# Antibody recognition of a bacterial four-helix bundle

The target is a bacterial four-helix bundle protein, or possibly one domain of it. Its binding site is a largely helical surface, mixing hydrophobic and charged side chains, beside the N-terminal loop.

Target sequence: MAGTIPERDWKIMKMASQNLLETFYKRINQQAIAILKEDTSSEHEKYLKLSQLMQNSNRMIGECFDDWRRSKLIVRLLALQHHGLLSPDLVDQLTEETQKTLKAFEEIRKEA

The binder is an antibody Fv, numbered sequentially along each chain. Residues marked VH or VL are the binder's, and unmarked residues are the target's.

Starting Fv: VH: QVQLQQSGPELEKPGASVKISCKASGYDFIVDLINWVKQSHGKSLEWIGLIFPLYSLASYNQKFRGKATLTVDKSSSTAYMDLLSLTSEDSAVYFCARSHISDLTRLYWGSGTPVTVSS VL: DIELTQSPAIMSASPGEKVTMTCSASSSVKYIHWYQQKSGTSPKRWIYDTSKLDSGVPGRFSGSGSGNSYSLTISSVEAEDDATYYCQQQGVIRMTFGSGTKVEIK

Here is the predicted structure of the unmutated complex.
Amino acid sequence: MAGTIPERDWKIMKMASQNLLETFYKRINQQAIAILKEDTSSEHEKYLKLSQLMQNSNRMIGECFDDWRRSKLIVRLLALQHHGLLSPDLVDQLTEETQKTLKAFEEIRKEA
Amino acid sequence: QVQLQQSGPELEKPGASVKISCKASGYDFIVDLINWVKQSHGKSLEWIGLIFPLYSLASYNQKFRGKATLTVDKSSSTAYMDLLSLTSEDSAVYFCARSHISDLTRLYWGSGTPVTVSS
Amino acid sequence: DIELTQSPAIMSASPGEKVTMTCSASSSVKYIHWYQQKSGTSPKRWIYDTSKLDSGVPGRFSGSGSGNSYSLTISSVEAEDDATYYCQQQGVIRMTFGSGTKVEIK
């Protein structure tokens, strides 16, 4: 029981997951385009920035989207919140218990 | 089964510093919060602050900012509290307590570490 | 910050007596939680969300209240109820504890 996300929250997030992943990819692709369009960077610098972007993006995919299990979804929600992928509308659909957890960690992060 | 094993009693002089440890087992240390609570002899419980091990983020009761510092060692599943510039008012029993991530009031308490500051 | 004031600070009771203790909050709160601490031990959550008994808590315990005023009642005290009882309020992350009521069983 403890450490398990409510079934309603699991179903909501499972249904939202593909759209969240597409939103993430769109964000990364937009950053890549911005890098390629930089007037002040050499081609070598652009290549290195793209390489770093992809490495960071793969790490973020792992934090937010890998190994979705009911027992671990709260950790995925915290990662999604950290990376700005949890919209207020999505959070509002979650149970009060989960919203309180997300609010508590947001407060810790603000005060750190 | 959740266990929080705290370091033993401390006897210190005014002006000294002390570091109290809290070794956790029986749960996923990284994703739950560790709270620290002071209980002065014959007095109420005072929340000092908490630390979130996953991101090493600590939050403090303003009364204890500058007095207490919270850290973690993820590899040993151990939380630490440093108390600085000790005075007789710091004499108390100090508890660590794990909060479940889904219920912040559901605490699993350590046994407590007595700290005595004598002149 | 919320301040919690408990009354009385100390009470004595004989087995079988009904006892009631109070917790007054400095401003309105949604829930009050109660902790039991026996001498030489760590506190234990006893009542949560004002009136819900934690696992293993005997049915003789009850909690009630709203707004600024809350109470814990033991309908018929037993020797094992000899302890100090603390009310607690949970903010977003901050915990605030009351001053405590020590119950001594004769």

None of these binders has been made or assayed, so all structures and outcomes are predictions. Each variant is built on, and compared with, the best design so far, called the template.

## 1. VH V31I

VH V31I, in CDR-H1, is predicted to be harmless. Isoleucine lies against V75 just as valine does, so its extra carbon finds no new partner. VH I101 gains contact with F105, without evident benefit. The template stays.

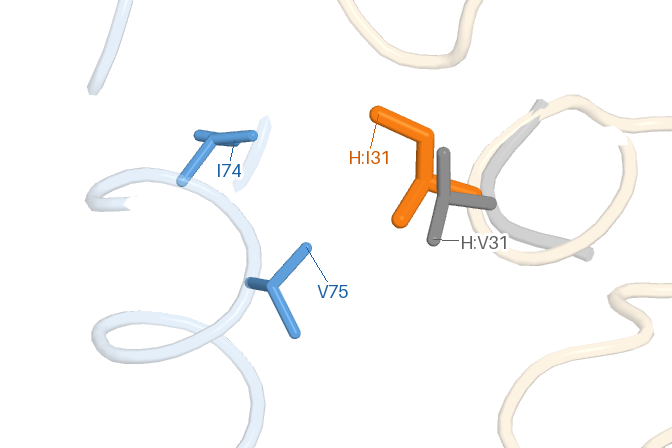
VH V31I beside I74 and V75, with the old side chain gray, the new one orange and target residues blue. Only one of the repeated predictions is pictured each time, with dashes for its possible hydrogen bonds; the text goes by what most predictions agree on, which may be fewer bonds.

## 2. VH L104I

Predicted affinity is about the same with VH L104I, in CDR-H3. Leucine only grazes A104, and isoleucine has no persistent target contact, so little seems to depend on this side chain. The template keeps leucine.

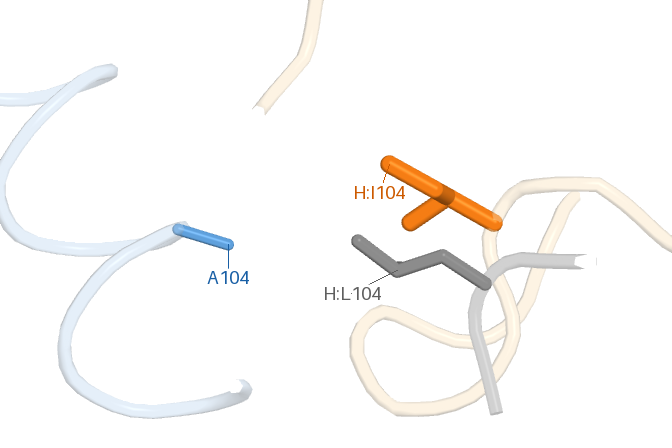
VH L104I and the target's A104.

## 3. VH Y55A

With VH Y55A, in CDR-H2, computed binding goes down sharply. The tyrosine only brushes L78, A79 and R109, yet without it the Fv has no reliably modelled placement. Such light contacts do not explain the loss, though the ring may support the loop or cover the edge of the site. Tyrosine stays.

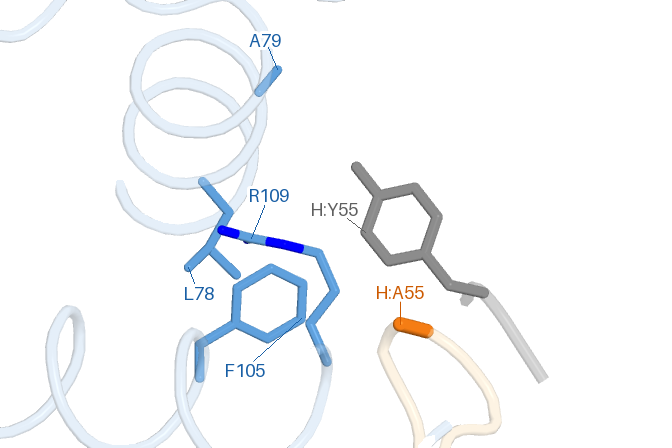
VH Y55A with L78, A79, F105 and R109.

## 4. VH Y55T, VH A58I and VL I93P

Combining VH Y55T, VH A58I and VL I93P is predicted to be very harmful. Again no dependable binding geometry emerges. In the template, VH A58 skims A112, while VL I93, in CDR-L3, rests on A104, E107 and I108. Losing the tyrosine could suffice, given variant 3, but the effects cannot be separated. All three mutations are dropped.

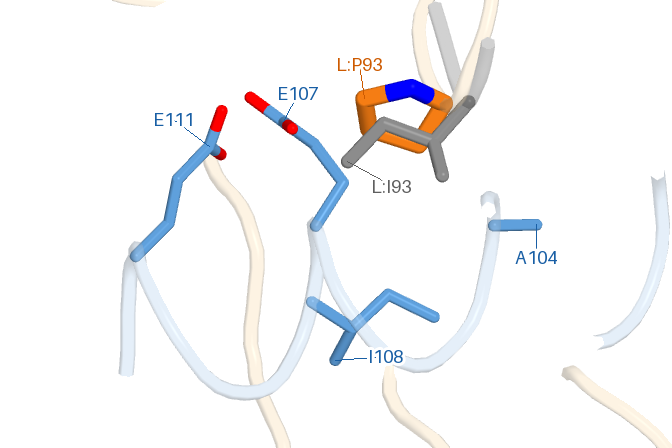
VL I93P near A104, E107, I108 and E111, with the variant laid onto the earlier pose.

## 5. VH S102L

The predicted effect of VH S102L, in CDR-H3, is neutral. Serine touches E97, whereas leucine reaches G3 and T4 in the N-terminal loop. Meanwhile VL V92 loses K103, and VL I93 loses A104 and E107. Gains and losses may cancel, and the template is unchanged.

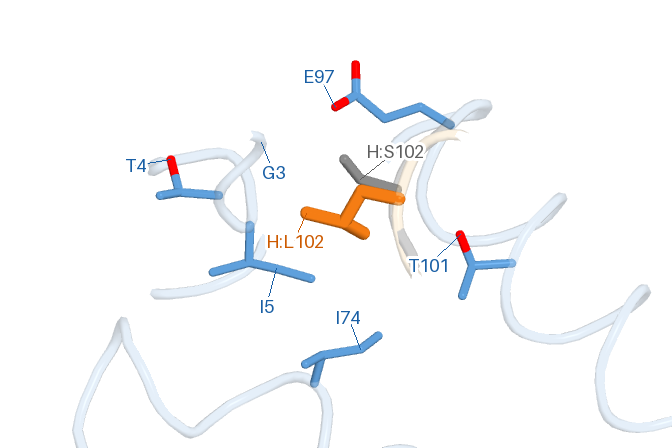
VH S102L among G3, T4, I5, I74, E97 and T101.

## 6. VL V92P

VL V92P, in CDR-L3, leaves computed binding about level. The Fv shifts, and proline meets K100 instead of valine's partners K103, A104 and E107. VH Y55 gains a hydrogen bond to E63 and VH R65 a salt bridge with E111, but VH S59 loses its hydrogen bond to E111. This looks like an even trade, and valine stays.

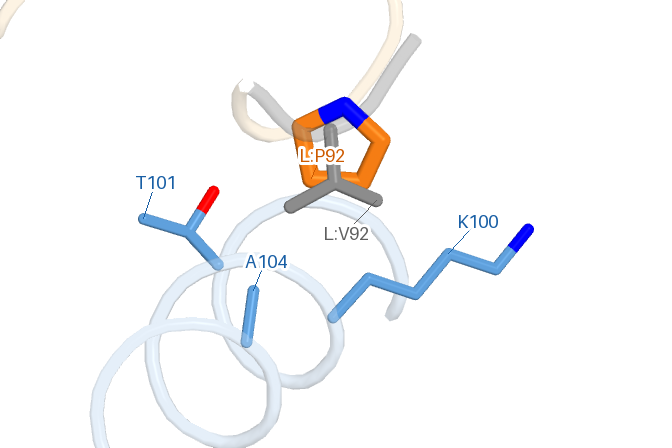
VL V92P near K100, T101 and A104, with the old binder laid onto the new pose.

## 7. VH L54M

VH L54M, in CDR-H2, is predicted to be helpful. Leucine scarcely reaches V75, but the longer, flexible methionine settles against it. VH Y55 also bonds to E63, and VH I101 meets F105. Both of those contacts appear in earlier neutral variants, so the better hydrophobic fit at V75 is the likelier cause. This variant becomes the template.

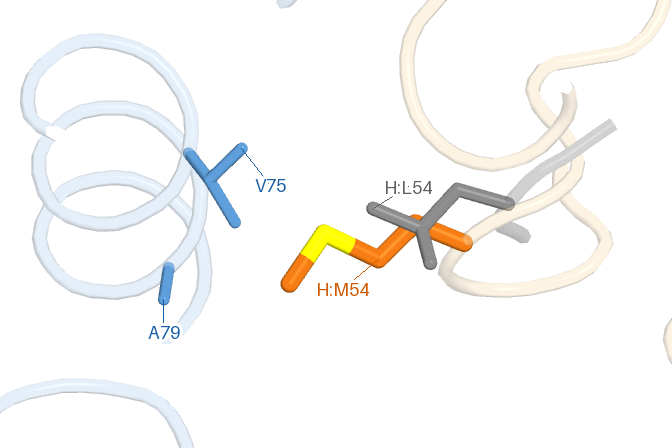
VH L54M beside V75 and A79.

## 8. VH S102Q

Predicted affinity is higher with VH S102Q. In the current template, serine has no lasting contact. Glutamine lies against I74 and T101 and hydrogen-bonds to the backbone of G3. It probably succeeds by pairing reach with a polar tip, which leucine lacks in variant 5. The mutation joins the template.

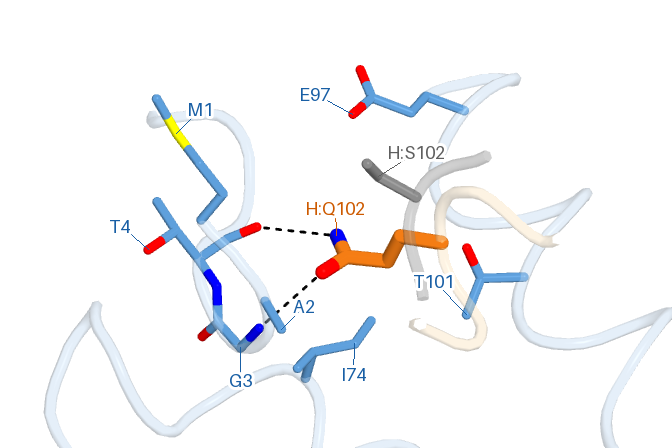
VH S102Q among M1, A2, G3, T4, I74, E97 and T101.

## 9. VH F52L, VL Y31S and VL R94K

Computed binding goes up when VH F52L, VL Y31S and VL R94K are made together. Neither VL position holds a steady target contact before or after. In CDR-H2, leucine keeps phenylalanine's contact with F105 but gives up L78.

The Fv shifts, so that VH L57 and VH S59 take over I108 from VH L33 and VH L50, and VH H100 hydrogen-bonds to the backbone of S71. The smaller side chain may permit this reseating, but no mutation can be credited alone. All three enter the template.

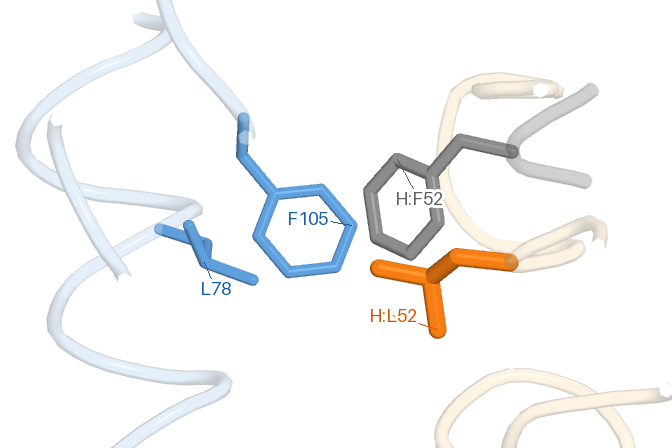
VH F52L beside L78 and F105.

## 10. VH Q102M

The predicted effect of VH Q102M is negative. In the reseated template, glutamine touches I5, S71 and I74 and hydrogen-bonds to the backbone of R70, L73 and I74. Methionine contacts G3, I5, I74, E97 and T101 in a shifted complex, but makes none of those bonds. Similar length apparently cannot replace the amide, so glutamine stays.

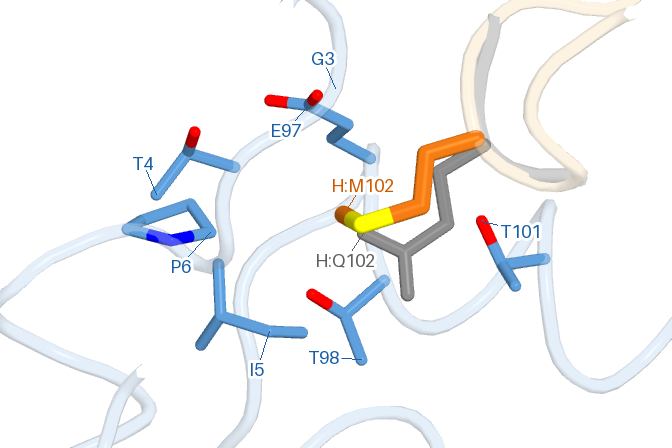
VH Q102M near G3, I5, E97 and T101, with the old binder laid onto the new pose.

## 11. VH L33P, VH L57Y and VH Q102V

Predicted affinity is far lower with VH L33P, VH L57Y and VH Q102V together. Valine touches only K100, forfeiting glutamine's backbone bonds. Tyrosine bonds to H82 and keeps F105 and R109, but trades I108 for A112. Proline grazes I108, where leucine grazed F105. As the Fv moves, VH D28 loses its salt bridge with K72 and VH V31 leaves V75. Removing glutamine plausibly contributes, though its share is unknown. The template stands.

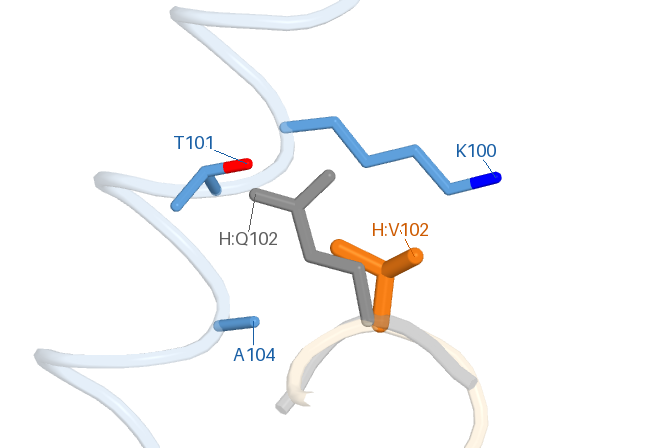
VH Q102V near K100, T101 and A104, with the old binder laid onto the new pose.

## 12. VH L52M

VH L52M is predicted to be harmful. Methionine keeps F105 and adds L78, but VH L57 loses F105 and VH H100 loses its bond to S71. The longer chain may unsettle its neighbours by more than the added contact repays. The template retains leucine.

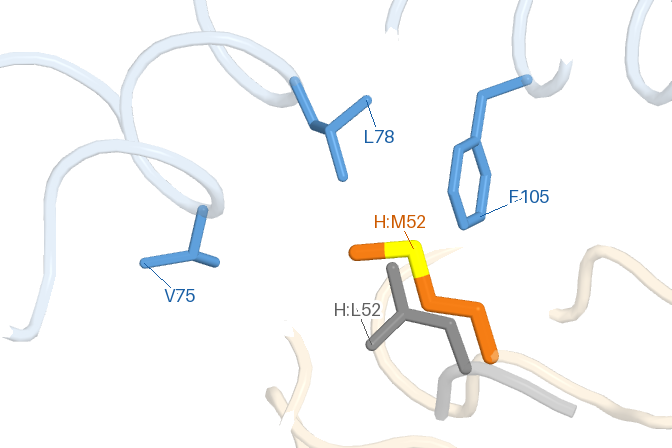
VH L52M with V75, L78 and F105.

## 13. VH L52N

With VH L52N, computed binding goes down. Asparagine is near leucine's size and still touches F105, but a polar amide is probably a poorer partner for that ring. The Fv shifts, returning I108 to VH L33 and VH L50 and breaking the bond from VH H100 to S71. The mutation is discarded.

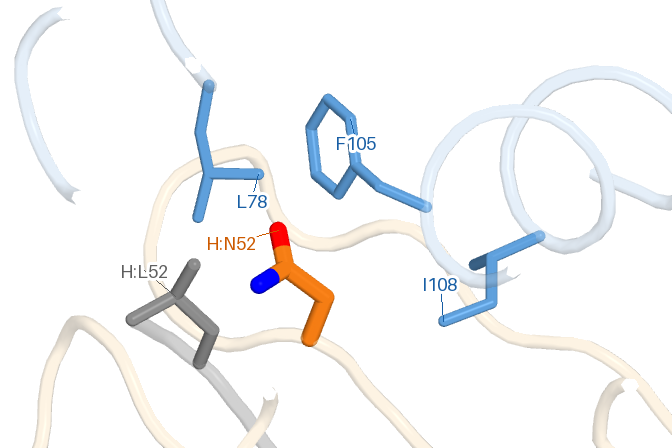
VH L52N with L78, F105 and I108.

## 14. VH L33K, VH D103E and VL V92K

The joint predicted effect of VH L33K, VH D103E and VL V92K is strongly negative. The Fv binds in a different orientation. VH K33 brings a charge against hydrophobic I108, and VH E103 loses the aspartate's contact with G3. VL K92, replacing a valine that rests on K100, forms a salt bridge with E107 but sits near the like charge of K103. Any of these could contribute, and none is kept.

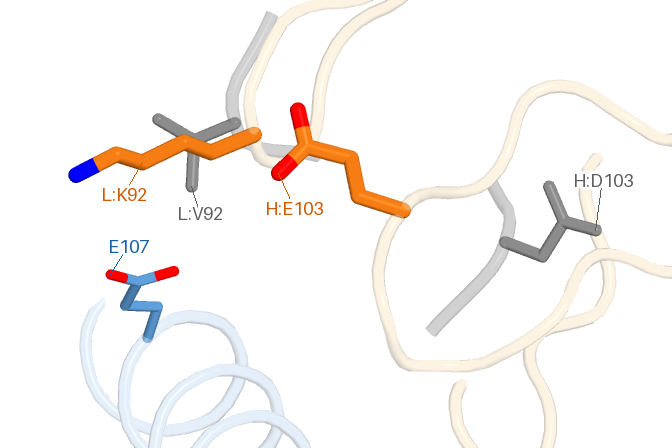
VL V92K and VH D103E with E107, the old binder laid onto the new pose.

## 15. VH L52K

VH L52K is predicted to be very harmful. Lysine still touches F105, but brings a charge to a hydrophobic patch, where shedding water is likely costly. The Fv shifts, and VH D28 loses K72, VH Y55 loses A79 and VH L57 loses I108. Leucine stays.

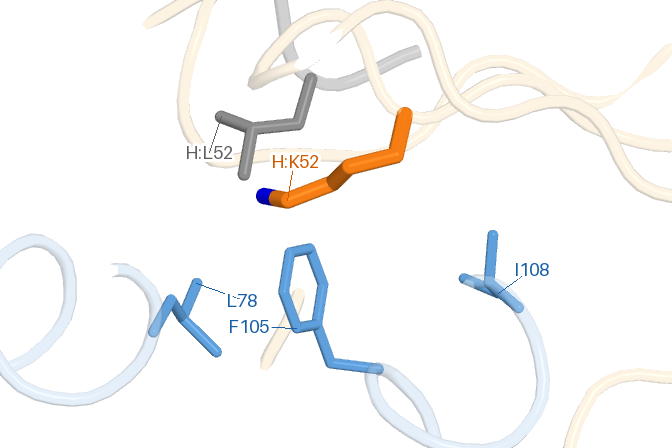
VH L52K with L78, F105 and I108.

## What the target wants

Variant 9 is the best overall, with predicted affinity far higher than the starting Fv's and a confidently modelled interface. It carries VH F52L, L54M and S102Q, and VL Y31S and R94K.

Final Fv: VH: QVQLQQSGPELEKPGASVKISCKASGYDFIVDLINWVKQSHGKSLEWIGLILPMYSLASYNQKFRGKATLTVDKSSSTAYMDLLSLTSEDSAVYFCARSHIQDLTRLYWGSGTPVTVSS VL: DIELTQSPAIMSASPGEKVTMTCSASSSVKSIHWYQQKSGTSPKRWIYDTSKLDSGVPGRFSGSGSGNSYSLTISSVEAEDDATYYCQQQGVIKMTFGSGTKVEIK

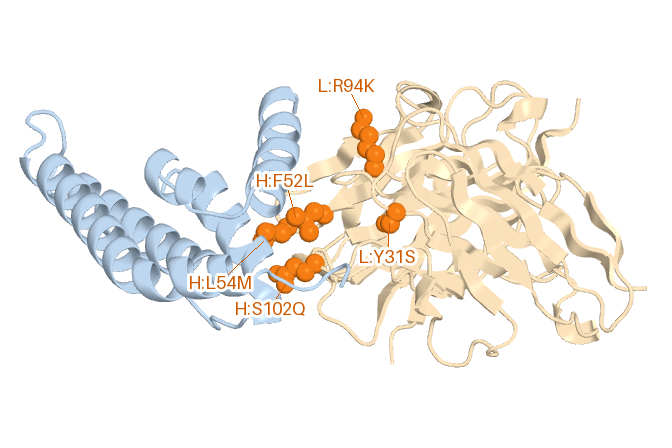
The final complex, with the target pale blue, the binder pale orange and side chains that differ from the start as orange spheres.

The predictions favor hydrophobic cover for V75, F105 and I108, supplied mainly by the heavy chain. VH M54 and VH V31 meet V75, VH L52 meets F105, VH L57 meets F105 and I108, and VH I101 spans I74, V75 and F105. At VH 52, leucine does better than the longer methionine, the polar asparagine and especially the charged lysine.

Around this core, the predictions favor glutamine at VH 102, where it can bond to the target backbone, and tyrosine at VH 55, beside E63, A79 and H82. The salt bridges from VH D28 to K72 and VH R65 to E111, and the bond from VH H100 to S71, complete the modelled rim, though none is probed directly.

The changes to avoid, by these predictions, are removing the VH 55 ring, replacing the VH 102 amide with a nonpolar group, and putting polarity or charge at VH 52 against F105.